# Substitutions in a minibinder against chorismate mutase

The target was chorismate mutase from Parachlamydiaceae.

Target sequence: MDRINNEILSLLTERTAYVKRAGDLKSRTTKIADDRQRVSDQEKKIIDKSIELELPTEISIPAFRAIMETSIKFQQGYIDQLTFQ

Starting minibinder: SRRERHDRAAEIGKTIKRAMPHASPSEQENALRSAVLAAMGGEFESEEELQQILDEVFLDVIAPDA

The predicted pose of the binder on its target:
């Protein structure tokens, strides 16, 4: 169990690298961290992949909603830091 | 046109995404820039336009979910 949890954390670390870089780029444009269309599109992908992998959506949907919501908040804070410099 | 340059860079971005599924964001950005310059060098009106288009392609094509 510890091995699997550590692998999940490692994948979240990789995902967060993209979130940080996207935040850096959004700070140089007029884009904001919260993009409702992107969130909706990603949720559709998570549902489809969950079905393919036979992962119950009762697990995947709330888990990825949490990941997306915290990533958006983190990214917006990151954008705000860069904008004040 | 600027739209045409964007669309061509976006096609290159799709290729980078498919070719480098395990690369870091930095590696994908470096590859994107190199490929766009090789294919389209000199077509951009400024370095600012080039960088703006590369940023747009990263956000919209390479990492649309981020």
């Amino acid at each position: 169990m510890d091995r699997i949890n550590n692998e999940i954390l490692s994948l979240l670390t990789e995902r967060t690298a993209y979130v940080k870089r996207a935040g850096d780029l959004k700070s140089r444009t007029t884009k904001i961290a919260d993009d409702r269309q992107r969130v909706s599109d990603q949720e559709k992908k998570i549902i489809d992949k969950s079905i393919e992998l036979e992962l119950p959506t009762e697990i995947s949907i709330p888990a990825f909603r949490a990941i997306m919501e915290t990533s958006i908040k983190f990214q917006q804070g990151y954008i705000d830091q860069l904008t004040f410099q | 046109s600027r739209r045409e340059r964007h669309d061509r860079a976006a096609e290159i971005g799709k290729t980078i995404k498919r070719a480098m599924p395990h690369a870091s964001p930095s590696e994908q950005e470096n590859a994107l820039r190199s490929a766009v310059l090789a294919a389209m060098g000199g077509e951009f009106e400024s370095e600012e336009e080039l960088q703006q288009i590369l940023d747009e392609v990263f956000l919209d094509v390479i990492a649309p979910d981020a």

All structures and changes in binding described here were predicted by a computational model, and none was measured.

## 1. Pro25→Met and Phe58→Tyr

The variant carrying Pro25→Met and Phe58→Tyr ranked lower than the starting design and could not be placed reliably on the target. Binder Pro25, in helix 2, had rested against target Ala17, Tyr18 and Arg21, while binder Phe58, in helix 3, had met target Tyr18, Arg21 and Leu25. A longer side chain or an added hydroxyl may have crowded this shared surface, but the two effects could not be separated.

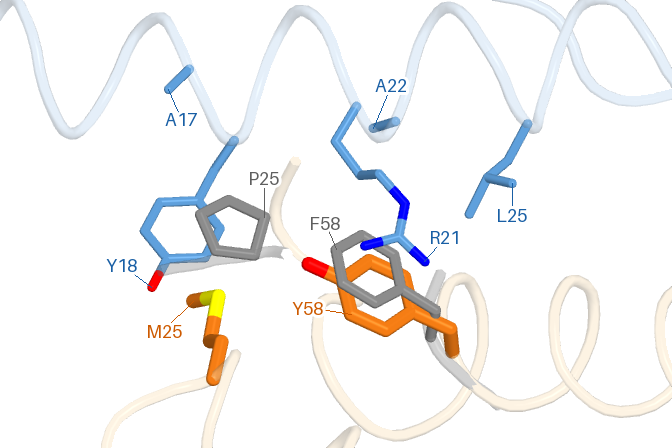
Binder Pro25→Met and Phe58→Tyr near target Ala17, Tyr18, Arg21, Ala22 and Leu25, with old side chains in gray, new ones in orange and target residues in blue. Only one of the repeated predictions is pictured each time, with dashes for its possible hydrogen bonds; the text counts only contacts that most of the models share.

## 2. Ser24→Thr

Ser24→Thr left predicted affinity essentially unchanged. Either residue at this binder loop position only grazed target Tyr18, so the extra methyl group apparently added little. The starting design was retained.

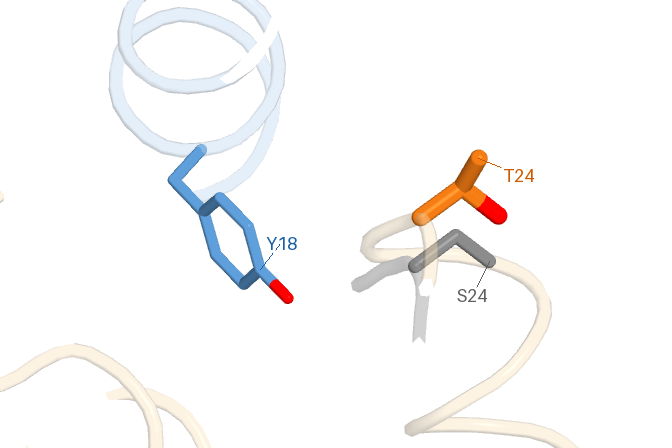
Binder Ser24→Thr beside target Tyr18.

## 3. Phe58→Glu

Phe58→Glu was predicted to impair binding, and the model found no dependable arrangement of the complex. The binder's phenyl ring had lain against target Tyr18, Arg21 and Leu25. Although glutamate could in principle pair with the arginine, it probably could not replace that broad nonpolar contact.

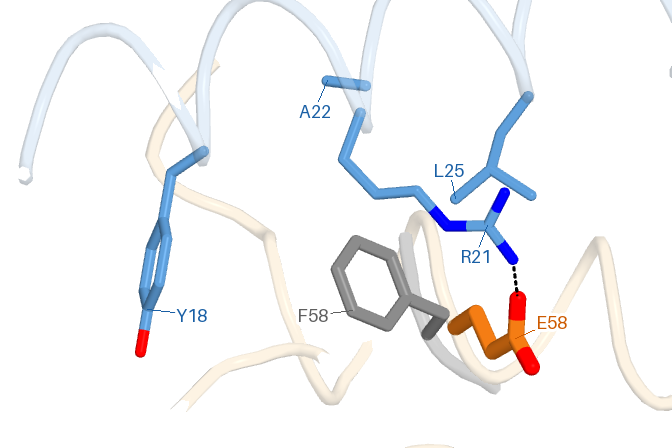
Binder Phe58→Glu among target Tyr18, Arg21, Ala22 and Leu25.

## 4. Glu47→Pro

With Glu47→Pro, in helix 3, the binder ranked about level with the starting design, which was kept. Neither residue held a steady contact with the target. Elsewhere, hydrogen bonding to target Tyr18 passed from binder Ala23 to Ser26, and binder Pro25 lost contact with target Ala17 and Arg21. These changes may have offset one another.

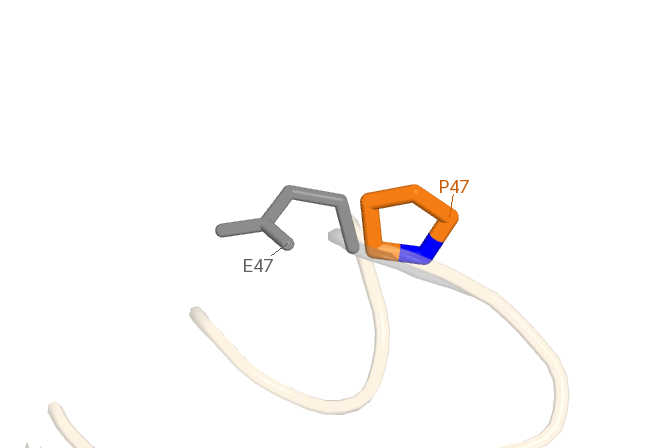
Binder Glu47→Pro, with the earlier binder overlaid on the new pose and no target residue near enough to be drawn.

## 5. Asp55→Ser

Asp55→Ser gave a poorer predicted binder whose position on the target was uncertain. The aspartate, in binder helix 3, had leaned against target Leu25. Serine is smaller and uncharged, so reduced contact or altered electrostatics may have been responsible.

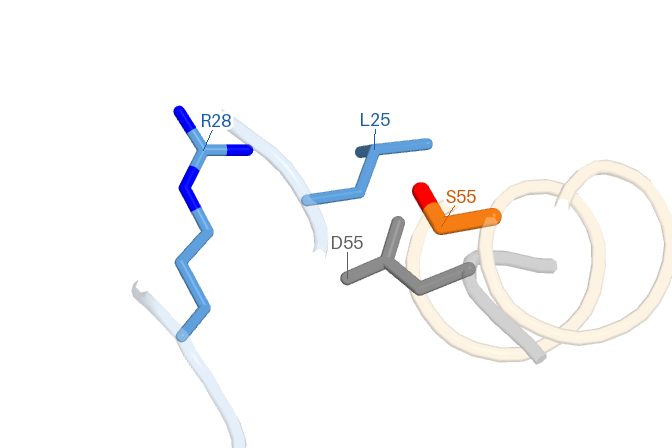
Binder Asp55→Ser near target Leu25 and Arg28.

## 6. Asp65→Thr

Predicted affinity was higher with Asp65→Thr, and this variant became the best design so far. In the binder's C-terminal loop, the aspartate had touched target Gln42 and formed a salt bridge with target Lys45. Threonine gave up the bridge, lay against target Arg38 and Gln42, and hydrogen-bonded through its backbone to target Arg15.

The pose also shifted. Binder Ile62 reached target Tyr18, and binder Pro64 traded its backbone hydrogen bond to target Arg38 for contact with target Arg15 and Tyr18. Binder Ala66 left target Tyr18 and Val19. The repacked loop appeared to outweigh the lost charge pair.

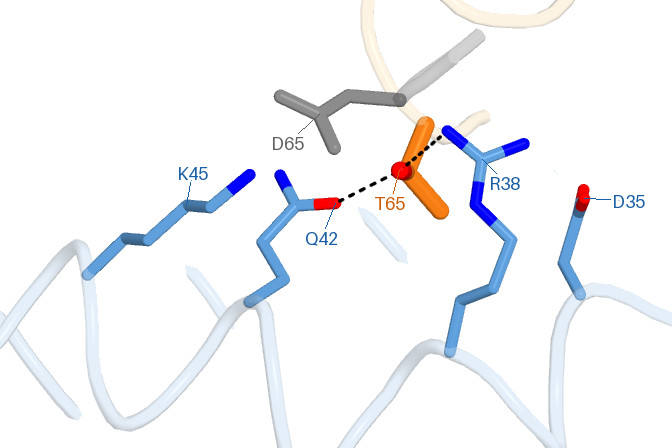
Binder Asp65→Thr near target Asp35, Arg38, Gln42 and Lys45.

## 7. Leu59→Gln

Leu59→Gln ranked far lower than the best design so far and yielded no trustworthy pose. The leucine, in binder helix 3, had nestled against target Ala22, Leu25 and Lys26. That surface, including the lysine's aliphatic stem, probably required a nonpolar side chain of matching shape and accommodated an amide poorly.

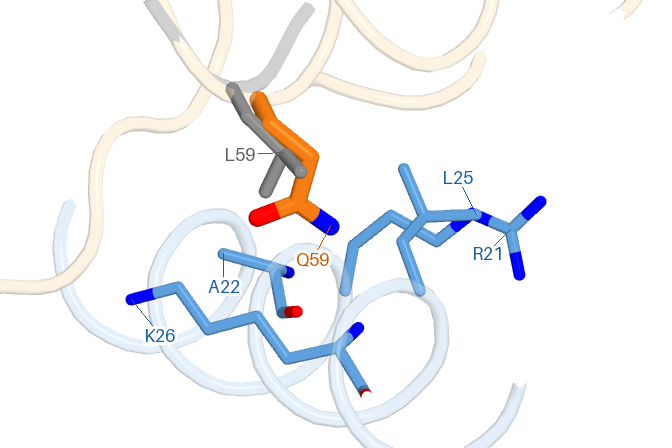
Binder Leu59→Gln, overlaid on the earlier design's pose, near target Arg21, Ala22, Leu25 and Lys26.

## 8. Ala35→Ser

Ala35→Ser made no appreciable difference to predicted binding and was not carried forward. This position in binder helix 2 had no lasting contact with the target before or after, which likely explained why the hydroxyl was tolerated.

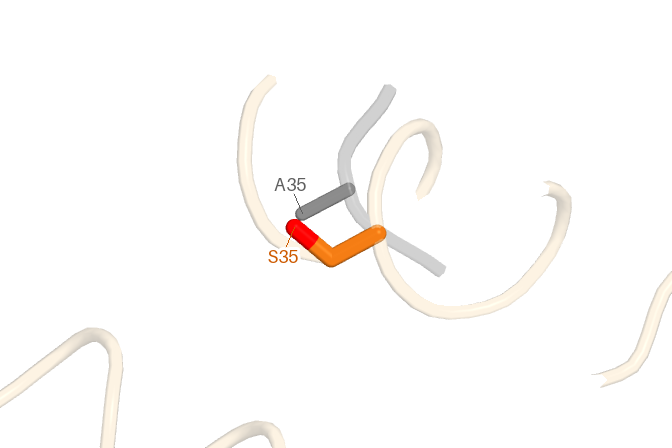
Binder Ala35→Ser, with no target residue within drawing range.

## 9. Lys17→Pro and Ser24→Thr

Together, Lys17→Pro and Ser24→Thr were predicted to improve binding, and both were carried forward. Binder position 17, in helix 1, made no steady target contact as either residue. Binder Thr24 formed a backbone hydrogen bond to target Tyr18, which serine had only brushed. Binder His22 gained packing and a hydrogen bond with target Glu14, and the backbone of binder Thr65 bonded to target Gln42.

Proline may have repositioned the following loop. Ser24→Thr alone had been neutral, but in the starting design, so neither substitution could be credited separately.

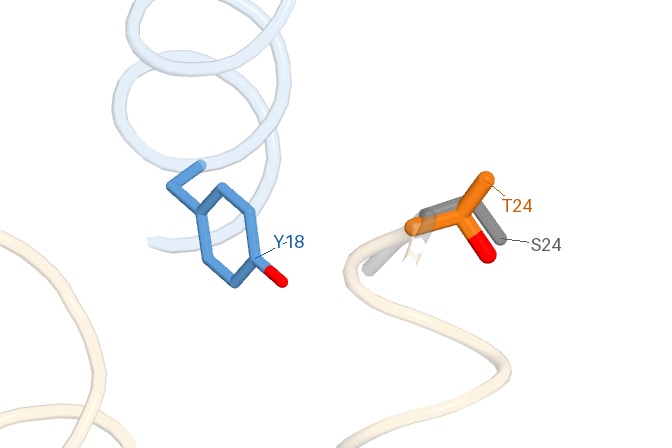
Binder Ser24→Thr next to target Tyr18.

## 10. Ala23→Lys and Asp60→Ile

Combining Ala23→Lys with Asp60→Ile produced a much poorer predicted binder with no well-defined pose. The loop backbone at binder Ala23 had hydrogen-bonded to target Tyr18. Binder Asp60, in helix 3, was by then only marginally in contact with target Arg38. Lysine may have disturbed the loop, or removing an acid may have been costly beside a basic surface.

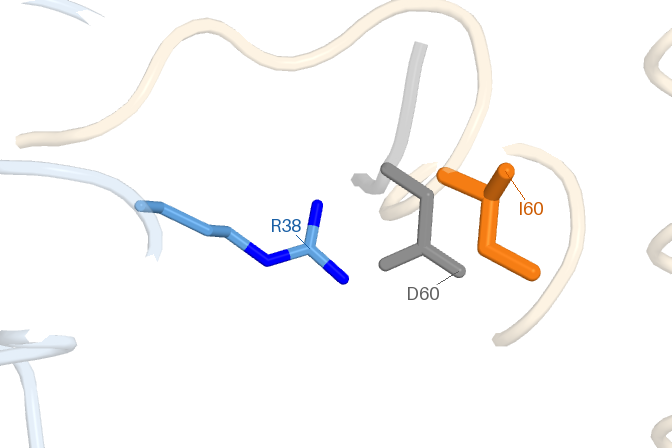
Binder Asp60→Ile near target Arg38.

## 11. Pro64→Ser

The Pro64→Ser variant was predicted to bind more weakly. The proline, in the binder's C-terminal loop, had sat against target Arg15 and Tyr18, whereas serine made a backbone hydrogen bond to target Lys45 in a shifted pose. Binder Ile62 gained contact with target Arg21 and Ala22, and binder Ala63 with target Arg38. However, binder His22 lost target Glu14, and binder Phe58 lost target Tyr18. The rigid proline ring had probably helped hold the earlier arrangement.

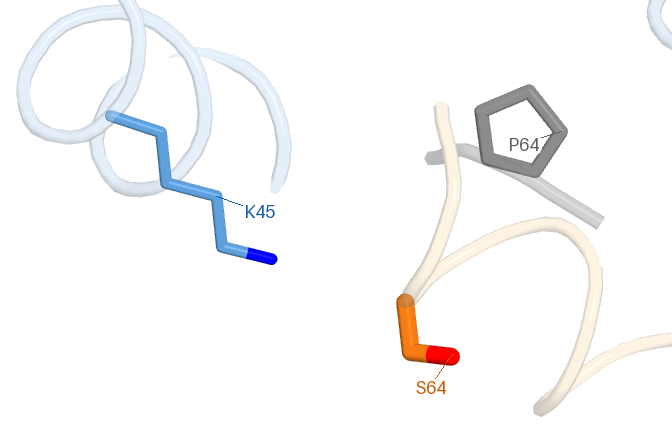
Binder Pro64→Ser near target Lys45, with the earlier binder overlaid on the new pose.

## 12. Arg8→Glu

Arg8→Glu lowered predicted affinity. Neither residue at this position in binder helix 1 engaged the target consistently, yet binder His22 lost its packing against target Glu14, and binder Thr65 lost its hydrogen bonds to target Gln42. The contacts did not reveal how the charge reversal acted at a distance.

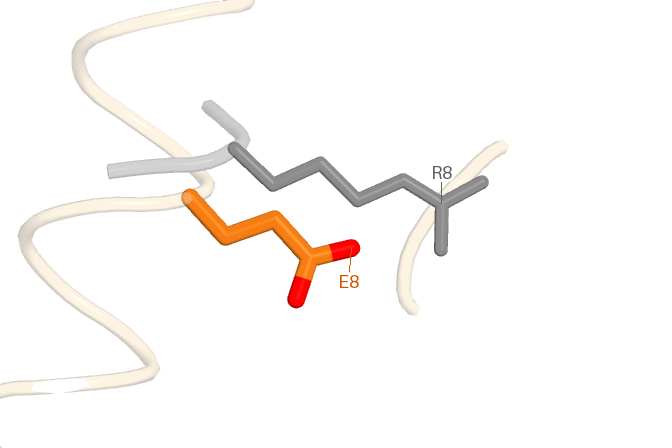
Binder Arg8→Glu, with no target residue close enough to appear.

## 13. Phe58→Tyr and Pro64→Glu

Phe58→Tyr with Pro64→Glu ranked far lower, and the complex could not be modelled with confidence. Binder Phe58 had covered target Tyr18, Arg21 and Leu25, and binder Pro64 had adjoined target Arg15 and Tyr18. Both substitutions introduced polar groups around the same target tyrosine, plausibly disrupting its packing. As in the first variant, the effect of Phe58→Tyr was not isolated.

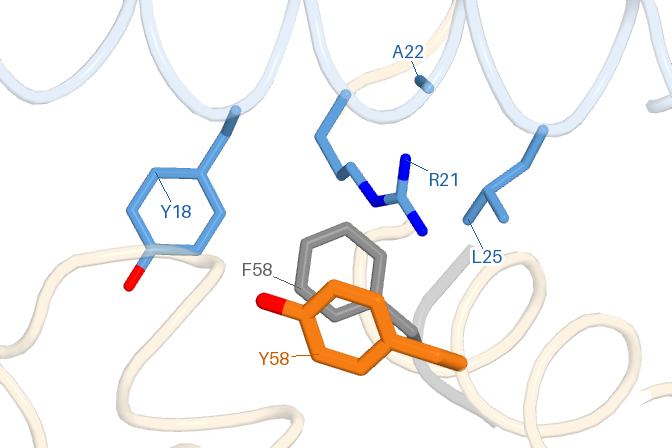
Binder Phe58→Tyr among target Tyr18, Arg21, Ala22 and Leu25.

## 14. Glu29→Asn and Leu59→Phe

Predicted affinity fell sharply with Glu29→Asn and Leu59→Phe, and no reliable pose emerged. Binder Glu29, in helix 2, had lain along target Arg21 and formed a salt bridge that neutral asparagine could not make. Binder Leu59 had fitted against target Ala22, Leu25 and Lys26, with its backbone bonded to target Arg38. Phenylalanine is also nonpolar but may have been too bulky there. Either substitution could have caused the decline.

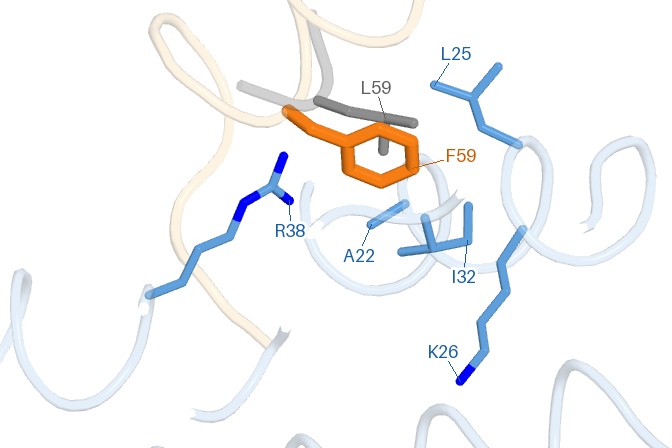
Binder Leu59→Phe near target Ala22, Leu25, Lys26, Ile32 and Arg38.

## 15. Gln28→Ala and Thr65→Phe

The variant with Gln28→Ala and Thr65→Phe was predicted to bind much more tightly and became the best design so far. In binder helix 2, Ala28 kept glutamine's contact with target Tyr18 but not its hydrogen bond. Binder Thr65 had hydrogen-bonded to target Arg15, Arg38 and Gln42 and touched target Val39. Phenylalanine instead lay against target Arg15, Tyr18 and Gln42.

Binder Ala63 gained contact with target Tyr18, and the backbone of binder Ala66 bonded to target Lys26 and Gln75. Packing was lost between binder His22, Ile62 and Pro64 and target Glu14, Tyr18 and Arg15, respectively. Aromatic contact may have outweighed the lost hydrogen bonds, and alanine may have relieved crowding, but neither substitution was tested alone.

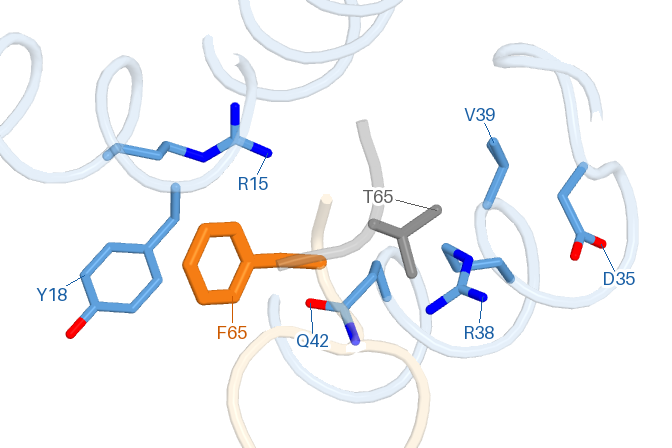
Binder Thr65→Phe near target Arg15, Tyr18, Asp35, Arg38, Val39 and Gln42.

## 16. Thr24→Arg and Pro25→Ile

Thr24→Arg and Pro25→Ile were together predicted to impair binding severely. Binder Ile25 retained proline's contacts with target Ala17, Tyr18 and Arg21. Binder Arg24, however, only skimmed target Tyr18 and lacked threonine's backbone hydrogen bond, while binder His22 lost its bond to target Glu14. The pair may have distorted the loop entering helix 2, although their individual contributions were unresolved.

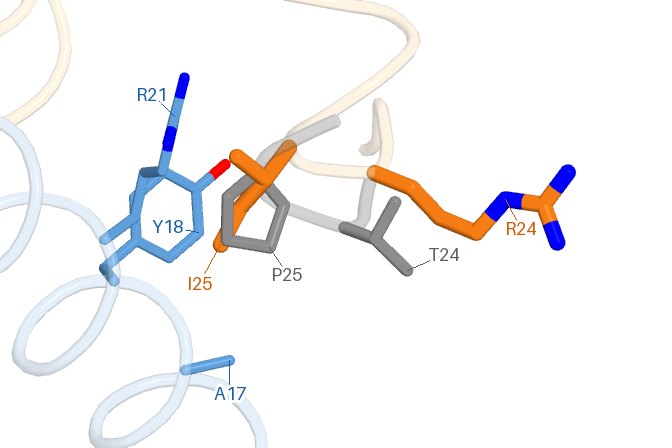
Binder Thr24→Arg and Pro25→Ile near target Ala17, Tyr18 and Arg21.

## 17. His22→Lys

His22→Lys ranked lower than the best design so far. At this binder loop position, a hydrogen bond to target Glu14 was replaced by a salt bridge to the same residue. The contacts alone did not explain the result, though ordering and desolvating a flexible lysine may have cost more than the charge pair returned.

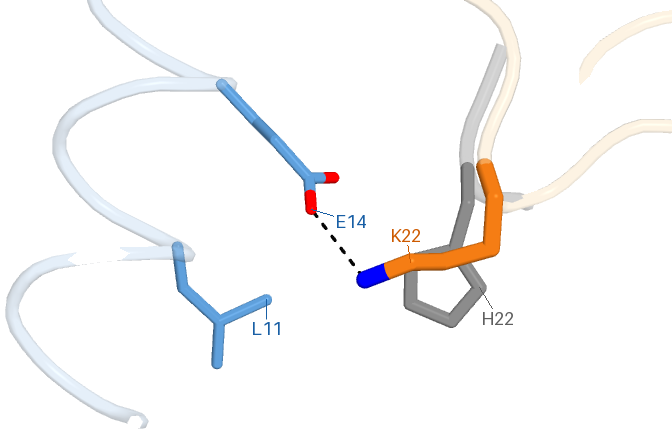
Binder His22→Lys near target Leu11 and Glu14.

## Final design and target preferences

The best design overall was variant 15, which carried Lys17→Pro, Ser24→Thr, Gln28→Ala and Asp65→Phe relative to the start. It ranked far higher than the starting design, and its interface was predicted with confidence.

Final minibinder: SRRERHDRAAEIGKTIPRAMPHATPSEAENALRSAVLAAMGGEFESEEELQQILDEVFLDVIAPFA

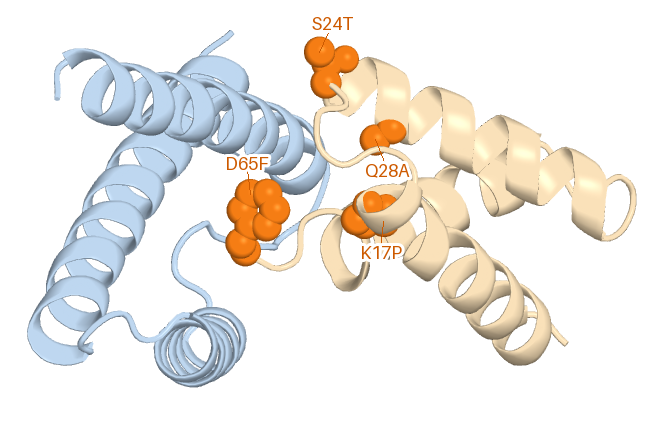
The final complex, with the target in pale blue, the binder in pale orange and side chains that differ from the start as orange spheres.

The predictions favored a binder that surrounded target Tyr18 with nonpolar side chains, compact at binder positions 25 and 28 and aromatic at 58 and 65. Backbone hydrogen bonds from binder Ala23 and Thr24 completed this site. Binder Leu59 suited the neighboring patch of target Ala22, Leu25 and Lys26, with binder Asp55 beside it, and proline at binder position 64 appeared to hold the C-terminal loop in place.

Around this core, the favored design paired binder His22 with target Glu14, and the acidic binder Glu29 and Asp60 with target Arg21 and Arg38. The backbone of binder Ala66 bonded to target Lys26 and Gln75.

The predictions argued against an acid at binder position 58, an amide at 59, serine at 55 or 64, and charge reversal at 8. Larger residues at binder positions 23 to 25 and 59 also warranted caution, although they were tested only in pairs. Salt bridges were not automatically beneficial, since those from binder positions 22 and 65 ranked below the alternatives tried.